Side-chain replacements in an antibody Fv against DSCD75

The target is mesenchymal stem cell protein DSCD75 from Moraxellaceae.

Target sequence: MVVAGSTIQYRKRIRAFEKVTLKTKIVGIDARWMYIEQSMWVKGKPCSSALLRTGVTEGGRVIDTSRVLTALGQSEWELPPTGYVAEWIVSDADRPWPPVA

Starting Fv, with the heavy chain (HC) and light chain (LC) each numbered sequentially: VH: QVQLVQSGAEVKKPGSSVKVSCKASGGSSGIYASSWVRQAPGQGLEWMGGIVPILAFTNYAQKFQGRVTITADESTSTAYMELSSLRSEDTAVYYCARTEGSSLDKPKGSGTALPIWGQGTTVTVSS VL: QSALTQPASVSASPGQSITISCTGTSSDVKLIKKISWYQQHPGKAPKLLIFDVSKRPSGVSHRFSGSKSGNTASLTISGLQAEDEADYYCASPGKNFGWVFGTGTKVTVL

Backbone model:
């Protein structure tokens, strides 16, 4: 399991010792990656939201999501990235490697 | 061949928490999804949430969001469900259930079902 | 809200056949593509009878069969026997590895 990229929005600070509820949802699946939204909530109000590009690894290699879904009995589940997820994928693909700086 | 054995019955007071365990034995190779399903007396089956360990992914039914935490310890082949802020309407039998294990190299998953169930854990919440 | 509706009860005499329906809402037709069926005797955990609409796991009697048509999946029990008296649930995988269970059907053998 790897996280190959992420972006996060911070809207509301979380004070020490507050009870944080994590909410997790798969918001996109393409040939290689599962995109997971993970948000933090306090007293029913959202405080932060992360979008994660995640992949399952075997022998050091990221494996196709179709194989992962088939192994989990979900081979007919289609969730192509749309909206802000699709836009992030496009913009993130243009980030230089090695980094410009 | 995989068997799920759950922890014993619990009697709890309102406002407290309960943590139910579900241990897999008899070989648990492969990739699977685990679910927790409860059944109040005389009622139907209600999905509470689940975990997919290889994805490090949990999901909860909206009704239980904020009160339920589902975890897995793969070193002991044990899953846990903790329900907090208990109320009398949480009195139920709690089941763990899981999909058939499958391989990534040669996926043999035969479909989407829950063939493997624990024996159930009765949780009684009384004042 | 539950998207899988079953009749509350069905009864028949030994040797007869019964059919239990499991109907999705018109907006949730995908729910019946991978329907599974479970039998539950009183005080016992549910037991898988049918998966992928019509397939039987090993050890399940050929008297149990599954089908679908339109927005409805069906479980048929032929040659009804006393031990078939139980509750029956359909189920389908939902989003994010969730599950949707049908409302349940009590089968009474007369």
């Amino acid at each position: 399991m790897v996280v190959a990229g992420s972006t996060i929005q911070y809207r509301k600070r979380i004070r020490a010792f507050e009870k944080v509820t994590l909410k997790t949802k798969i918001v996109g699946i393409d040939a290689r990656w599962m995109y997971i939204e993970q948000s933090m909530w306090v007293k029913g109000k959202p405080c932060s939201s992360a979008l994660l590009r995640t992949g399952v690894t075997e022998g050091g290699r990221v494996i196709d999501t179709s194989r992962v879904l088939t192994a989990l009995g979900q081979s007919e589940w289609e969730l192509p990235p749309t909206g802000y997820v699709a836009e992030w994928i496009v913009s993130d693909a243009d980030r230089p490697w090695p980094p410009v700086a | 061949q995989v068997q799920l054995v759950q922890s014993g019955a619990e009697v709890k007071k309102p406002g407290s928490s309960v943590k139910v365990s579900c241990k897999a034995s008899g070989g648990s190779s492969g990739i699977y999804a685990s679910s927790w399903v409860r059944q109040a007396p005389g009622q139907g089956l209600e999905w509470m949430g689940g975990i997919v360990p290889i994805l490090a992914f949990t999901n909860y039914a909206q009704k239980f969001q904020g009160r339920v935490t589902i975890t897995a310890d793969e070193s002991t082949s044990t899953a846990y469900m903790e329900l907090s802020s208990l109320r009398s309407e949480d009195t139920a039998v709690y089941y763990c259930a899981r999909t058939e294990g499958s391989s990534l190299d040669k996926p043999k998953g035969s479909g989407t079902a829950l063939p493997i169930w624990g024996q159930g854990t009765t949780v009684t919440v009384s004042s | 809200q539950s998207a899988l509706t079953q009749p509350a009860s069905v009864s028949a005499s030994p040797g007869q056949s019964i059919t239990i329906s499991c109907t999705g809402t018109s907006s949730d037709v995908k729910l019946i593509k991978k329907i599974s069926w479970y039998q539950q005797h009183p005080g016992k955990a549910p037991k898988l009878l049918i998966f992928d609409v019509s397939k039987r796991p090993s050890g399940v009697s050929h008297r149990f069969s599954g089908s679908k048509s339109g927005n409805t999946a069906s479980l048929t029990i032929s040659g009804l026997q006393a031990e078939d008296e139980a509750d029956y649930y359909c189920a389908s995988p939902g989003k994010n590895f969730g599950w949707v269970f049908g409302t349940g059907t009590k089968v009474t053998v007369l």

Everything said here about structures and binding comes from computational prediction rather than measurement.

The first step, HC D105Y in CDR-H3, ranks about level with the starting design. HC Asp105 forms a salt bridge with target Arg67 but also sits near the like charge of target Glu58. Tyrosine gives up the salt bridge and rests against that glutamate. Losing an attraction and a repulsion together may even out, and the start remains the running best.

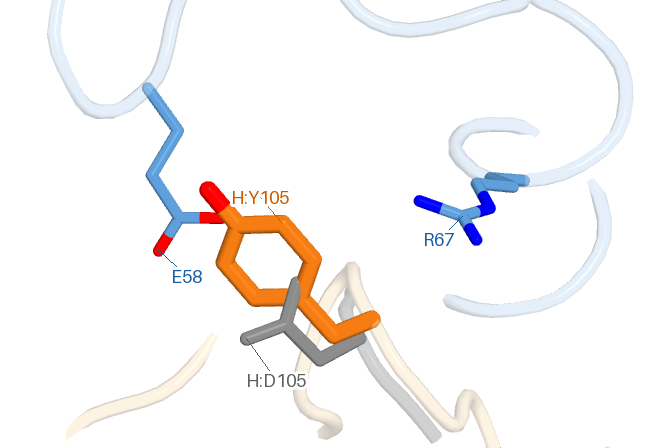
HC D105Y is shown with the old side chain in gray, the new one in orange, and target Glu58 and Arg67 in blue. Only one of the repeated predictions is pictured each time, with dashes for its possible hydrogen bonds; some don't hold up in repeat predictions, and the text doesn't count them.

LC F97R, in CDR-L3, brings a large predicted loss. LC Phe97 lies against target Ile26, Leu72, Gln74 and Trp77, whereas the arginine variant cannot be placed reliably on the target. This largely nonpolar patch probably suits an aromatic ring and offers little compensation for burying a charge. Phenylalanine stays.

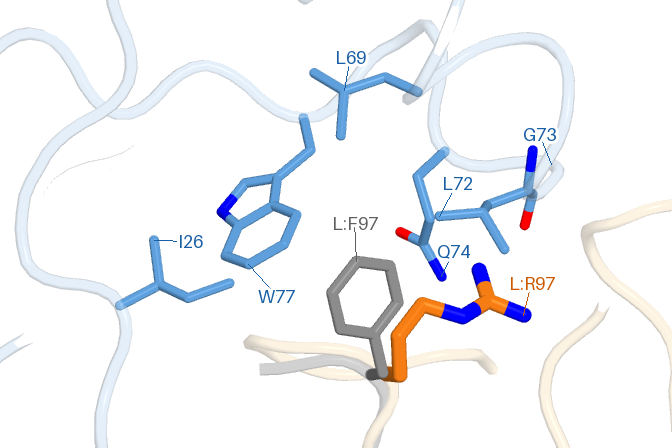
LC F97R is laid onto the earlier design's pose, among target Ile26, Leu69, Leu72, Gly73, Gln74 and Trp77.

With HC V52I in CDR-H2, the design ranks lower than the running best. Both side chains touch target Leu72. Elsewhere, HC Thr112 gains a hydrogen bond to the backbone of target Gly73, while framework residue HC Gln65 loses contact with target Lys23. The extra carbon may shift how the Fv sits, and valine is retained.

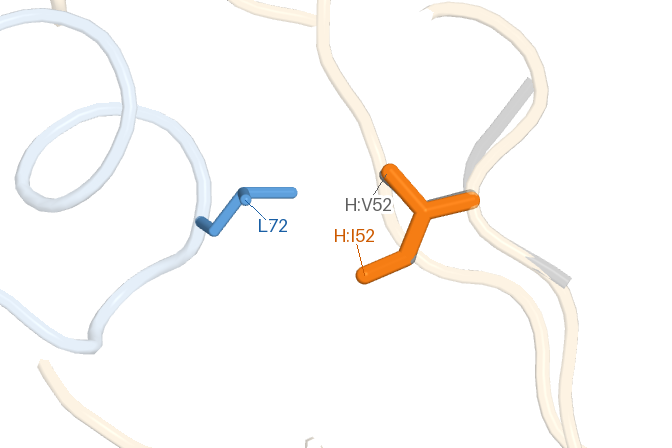
HC V52I is shown beside target Leu72.

The calculation disfavors the next replacement, HC P107N in CDR-H3. Proline rests on target Thr70 and Ala71, both in a helix, but asparagine finds no lasting contact. HC Ser102 also parts from target Ala71, and HC Leu104 from target Val68. Since proline restricts the backbone, these wider losses suggest that it helps shape the loop against the helix. It stays in place.

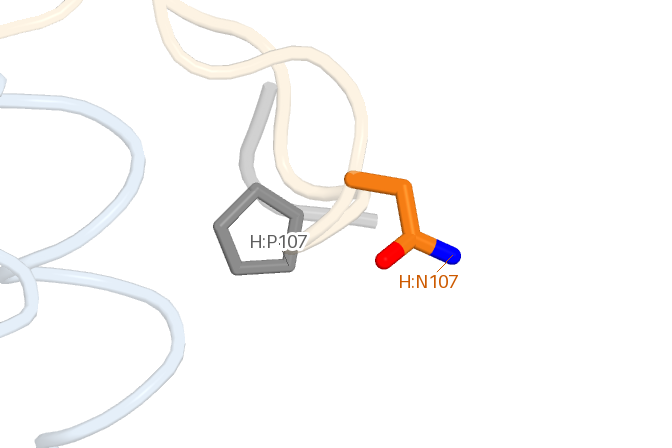
HC P107N is shown with the old binder laid onto the new pose and no target residue near enough to draw.

HC F57E, in CDR-H2, ranks far lower and is dropped. The HC Phe57 ring covers target Thr24, Lys25 and Ile26 along a strand; with glutamate, the prediction yields no dependable bound arrangement. A nearby lysine might seem to invite an acid, but a carboxylate apparently cannot stand in for the ring's broad nonpolar face.

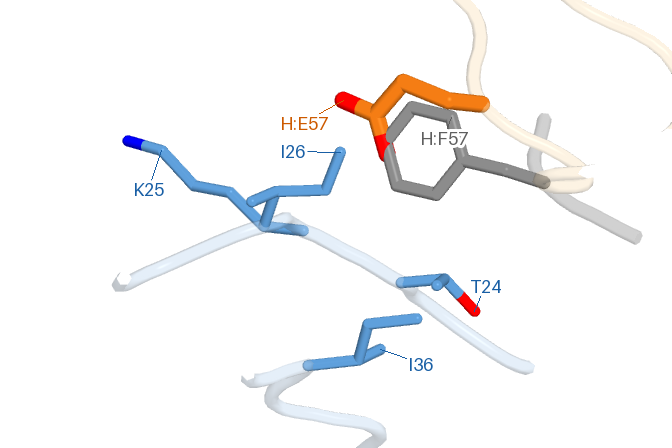
HC F57E appears with target Thr24, Lys25, Ile26 and Ile36.

In the same loop, HC L55R is strongly disfavored. HC Leu55 makes a hydrophobic contact with target Met34, and the arginine variant has no well-defined position on the target. Arginine is longer than leucine and costly to strip of water, and either property could be responsible. The running best is still the starting design.

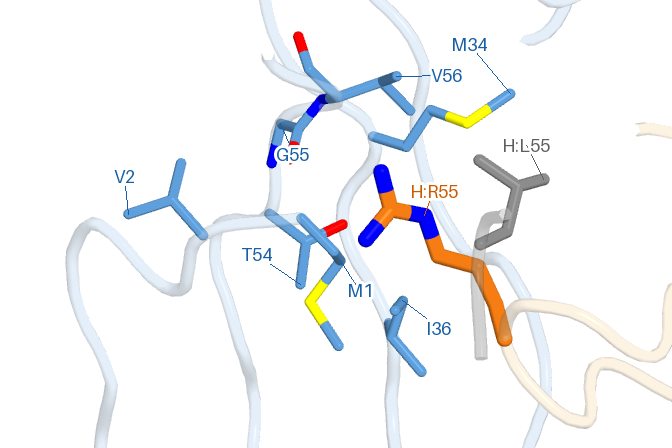
HC L55R is drawn with target residues including Met1, Met34, Ile36 and Val56.

Next door, HC I54V leaves the ranking essentially unchanged. Valine reaches target Val56 just as isoleucine does, so this contact seems to tolerate a slightly smaller branched side chain. A tie does not displace the running best, and isoleucine is kept.

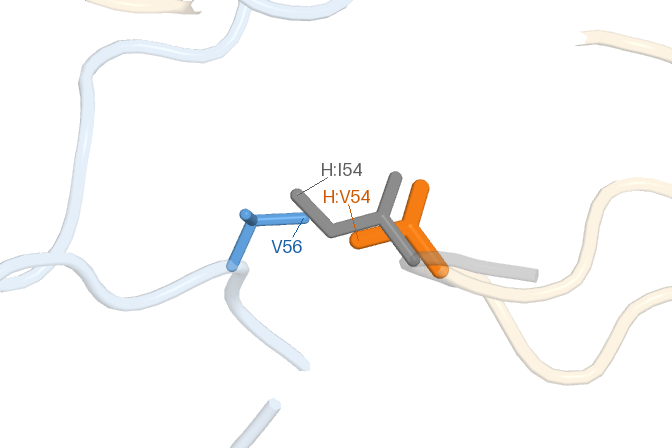
HC I54V is shown next to target Val56.

HC S102E, in CDR-H3, gives neither a predicted gain nor a loss. Glutamate keeps serine's contact with target Ala71, although HC Ile31 loses touch with that alanine and HC Leu104 with target Glu58. The position seems able to accommodate a flexible, charged side chain, but serine is carried forward.

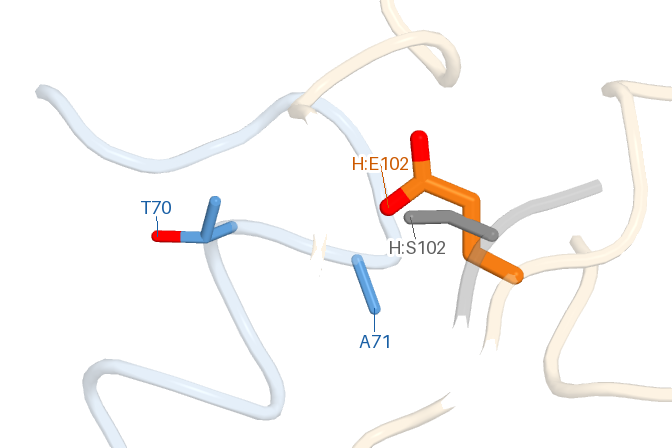
HC S102E appears alongside target Thr70 and Ala71.

Further along CDR-H3, HC T112G ranks higher. Threonine sits against target Gly73, while glycine only grazes it, so added contact does not explain the result. Removing a branched side chain may relieve crowding or allow a more comfortable backbone conformation. The design with HC Gly112 becomes the running best.

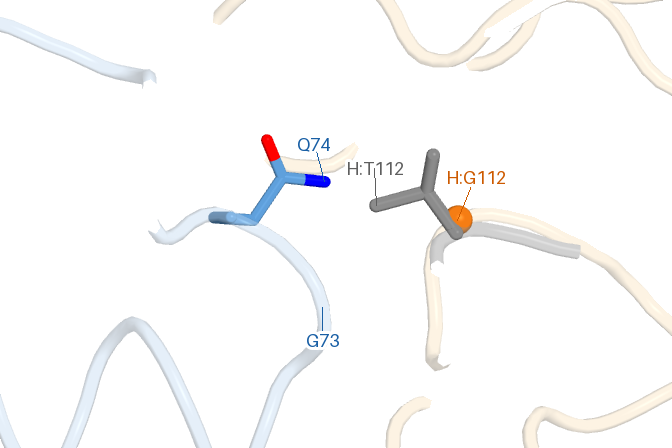
HC T112G is shown with target Gly73 and Gln74.

On that background, HC S102F produces a large predicted loss and is discarded. Phenylalanine touches target Ala71 as serine does, and the contacts offer no explanation. Glutamate is tolerated here in the earlier step, so the difficulty may be the rigid bulk of a ring more than length, although the two backgrounds differ.

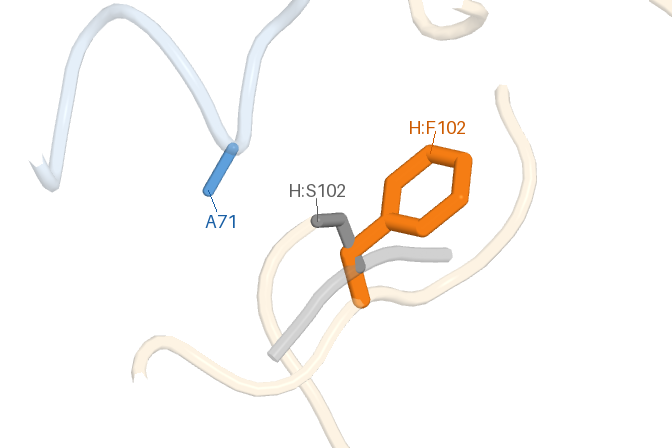
HC S102F is drawn beside target Ala71.

HC G111T, also in CDR-H3, ranks about the same as the running best. Glycine skims target Leu72 and Gly73, and threonine makes similarly faint contact with target Thr70, Ala71 and Gly73. HC Leu55 picks up target Leu72 and HC Leu104 picks up target Arg67, but HC Pro107 leaves target Ala71 and LC Asn96 leaves target Lys25. These exchanges may cancel, and the replacement is not adopted.

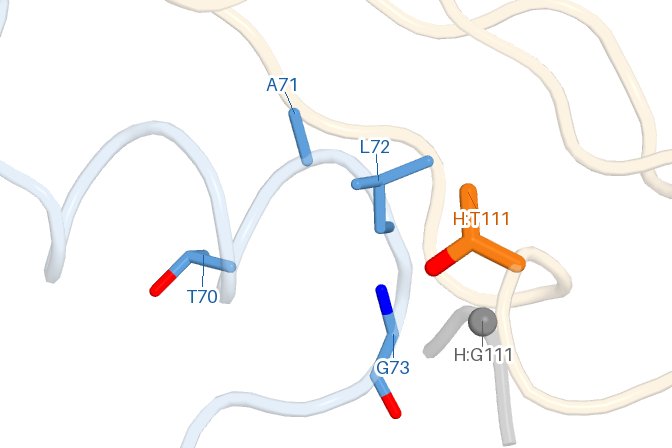
HC G111T appears with target Thr70, Ala71, Leu72 and Gly73.

The calculation is indifferent to HC S103T in the same loop. Either residue merely brushes target Ala71, so the added methyl group seems to have little to engage. HC Leu55 again reaches target Leu72, HC Pro107 again leaves target Ala71, and HC Leu104 trades its backbone hydrogen bond to target Arg67 for a packing contact. Serine stays.

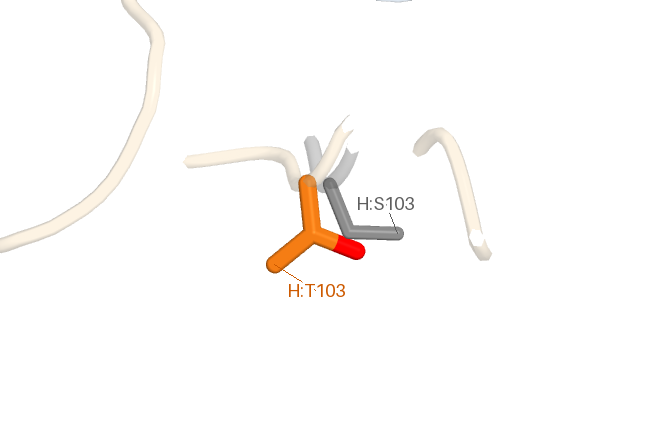
HC S103T is shown with no target residue close enough to draw.

In CDR-H1, HC I31L is a predicted loss. Both isomers contact target Ala71 and Leu72. HC Ser102 gains a hydrogen bond to the backbone of target Ala71, while HC Leu104 and HC Pro107 change contacts as in the previous step. None of this clearly accounts for the drop; isoleucine, which is kept, may simply fit the helix better by branching closer to the backbone.

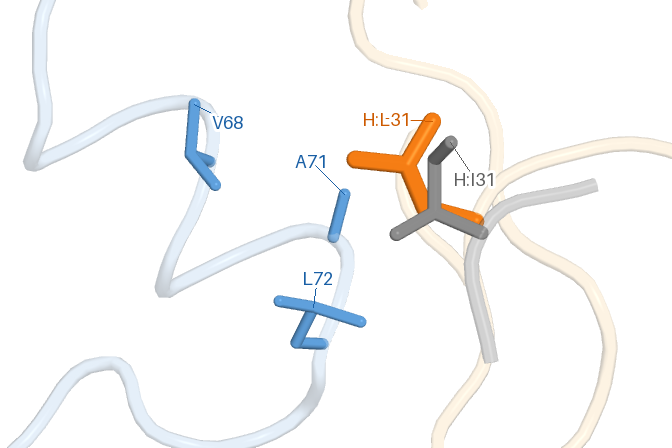
HC I31L is drawn with target Val68, Ala71 and Leu72.

LC K95P, in CDR-L3, is favored by the calculation. Lysine has no consistent partner on the target, whereas proline lies against target Trp77, and neighboring LC Asn96 now meets that tryptophan too. Proline rings often pair well with aromatic faces, and this one may also steady the loop. LC Pro95 joins HC Gly112 in the running best.

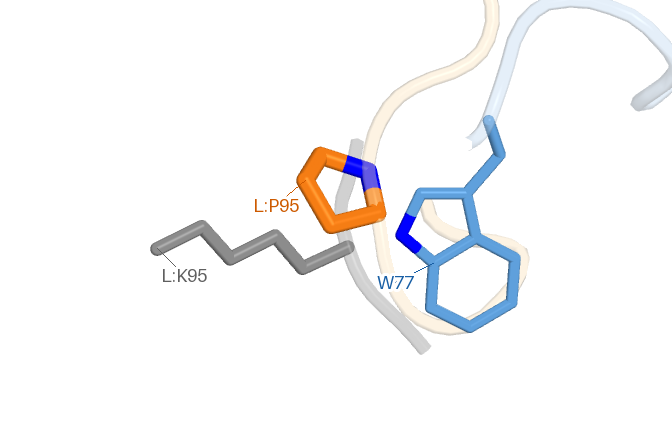
LC K95P is shown beside target Trp77.

Back in CDR-H3, HC G111A gives a predicted gain and is carried forward. Glycine here only grazes target Gly73, while alanine settles against target Leu72, as does HC Leu55. HC Ser102 gains a hydrogen bond to the backbone of target Ala71, which HC Pro107 no longer touches, and HC Leu104 exchanges its backbone hydrogen bond to target Arg67 for packing. Those surrounding shifts also occur in steps with no gain, which points to the alanine's own contact. A methyl group may fit where the larger, more polar threonine does not, though threonine is tested without LC Pro95.

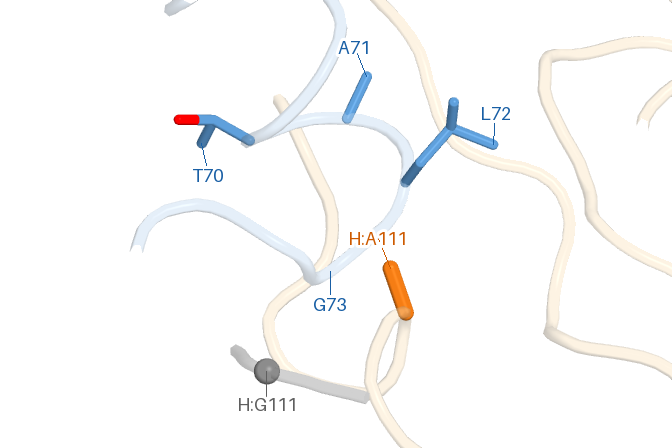
HC G111A is shown with the old binder laid onto the new pose, near target Thr70, Ala71, Leu72 and Gly73.

The step to HC K108S, in the same loop, makes no appreciable difference to the ranking. Neither lysine nor serine holds a stable contact with the target, which probably explains why losing the charge matters so little. The running best keeps its lysine.

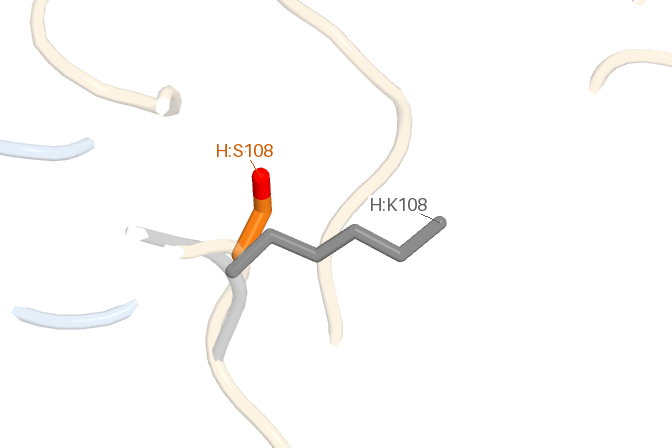
HC K108S appears without target residues, as none is near enough to draw.

HC F57T, in CDR-H2, ranks lower and is not kept. Threonine retains phenylalanine's contact with target Ile26 but no longer spans target Thr24 and Lys25. HC Ile54, HC Gln65 and HC Leu104 lose contact with target Val56, Lys23 and Arg67, respectively. A new backbone hydrogen bond from LC Gly94 to target Gln74 and the return of HC Pro107 to target Ala71 do not make up the difference. Together with the glutamate result, this suggests that the strand calls for a broad side chain as well as an uncharged one.

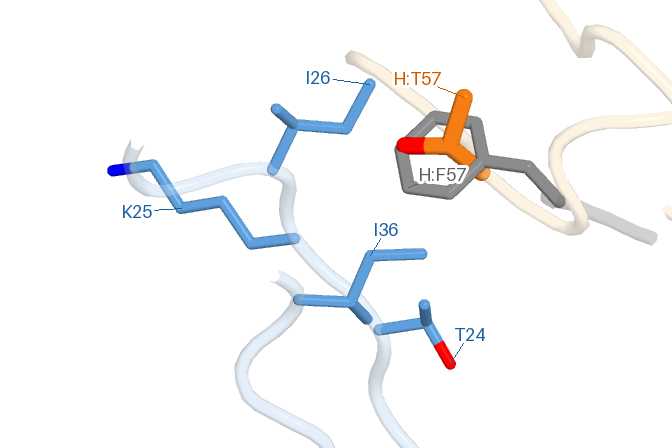
HC F57T is drawn with target Thr24, Lys25, Ile26 and Ile36.

The best design overall combines HC T112G, LC K95P and HC G111A. It ranks far higher than the start, and its interface is predicted with confidence.

Final sequence: VH: QVQLVQSGAEVKKPGSSVKVSCKASGGSSGIYASSWVRQAPGQGLEWMGGIVPILAFTNYAQKFQGRVTITADESTSTAYMELSSLRSEDTAVYYCARTEGSSLDKPKGSAGALPIWGQGTTVTVSS VL: QSALTQPASVSASPGQSITISCTGTSSDVKLIKKISWYQQHPGKAPKLLIFDVSKRPSGVSHRFSGSKSGNTASLTISGLQAEDEADYYCASPGPNFGWVFGTGTKVTVL

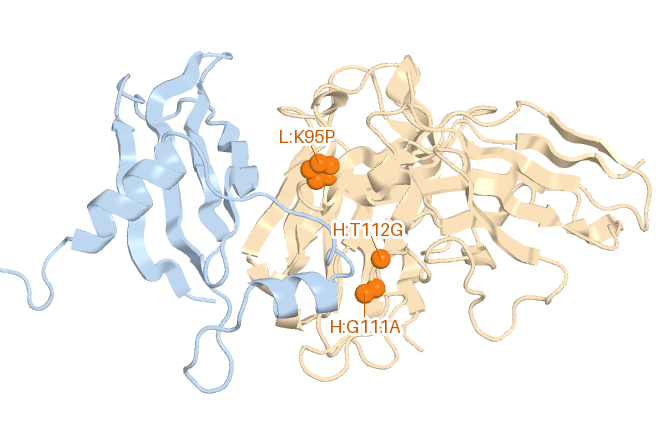
The whole final complex shows the target in pale blue and the binder in pale orange, with side chains that differ from the start as orange spheres.

Against this target, the predictions favor a largely nonpolar interface with closely fitted side chains. Target Leu72 is surrounded by HC Ile31, HC Val52, HC Leu55, HC Ala111 and LC Phe97. Aromatic rings are preferred at LC Phe97, which also reaches target Ile26 and Trp77, and at HC Phe57, along the target strand from Thr24 to Ile26. LC Pro95 adds to the cover over target Trp77, while LC Asn96, never replaced, hydrogen-bonds to the backbone of target Ile26. Aliphatic side chains suit target Met34 and Val56, met by HC Leu55 and by either isoleucine or valine at HC position 54.

Along the target helix, the calculation favors keeping HC Pro107 and using small residues, alanine and glycine, at HC positions 111 and 112. HC Leu104, also untested, lies against target Ile63, Arg67 and Val68. The salt bridge from HC Asp105 can be traded for a tyrosine contact, and the replacements tried at HC positions 103 and 108 matter little.

The predictions argue most strongly against charged replacements for HC Leu55, HC Phe57 or LC Phe97, and against a bulky ring at HC Ser102. They also disfavor shrinking HC Phe57, and even the conservative swaps at HC Ile31 and HC Val52, where shape appears to matter alongside hydrophobicity.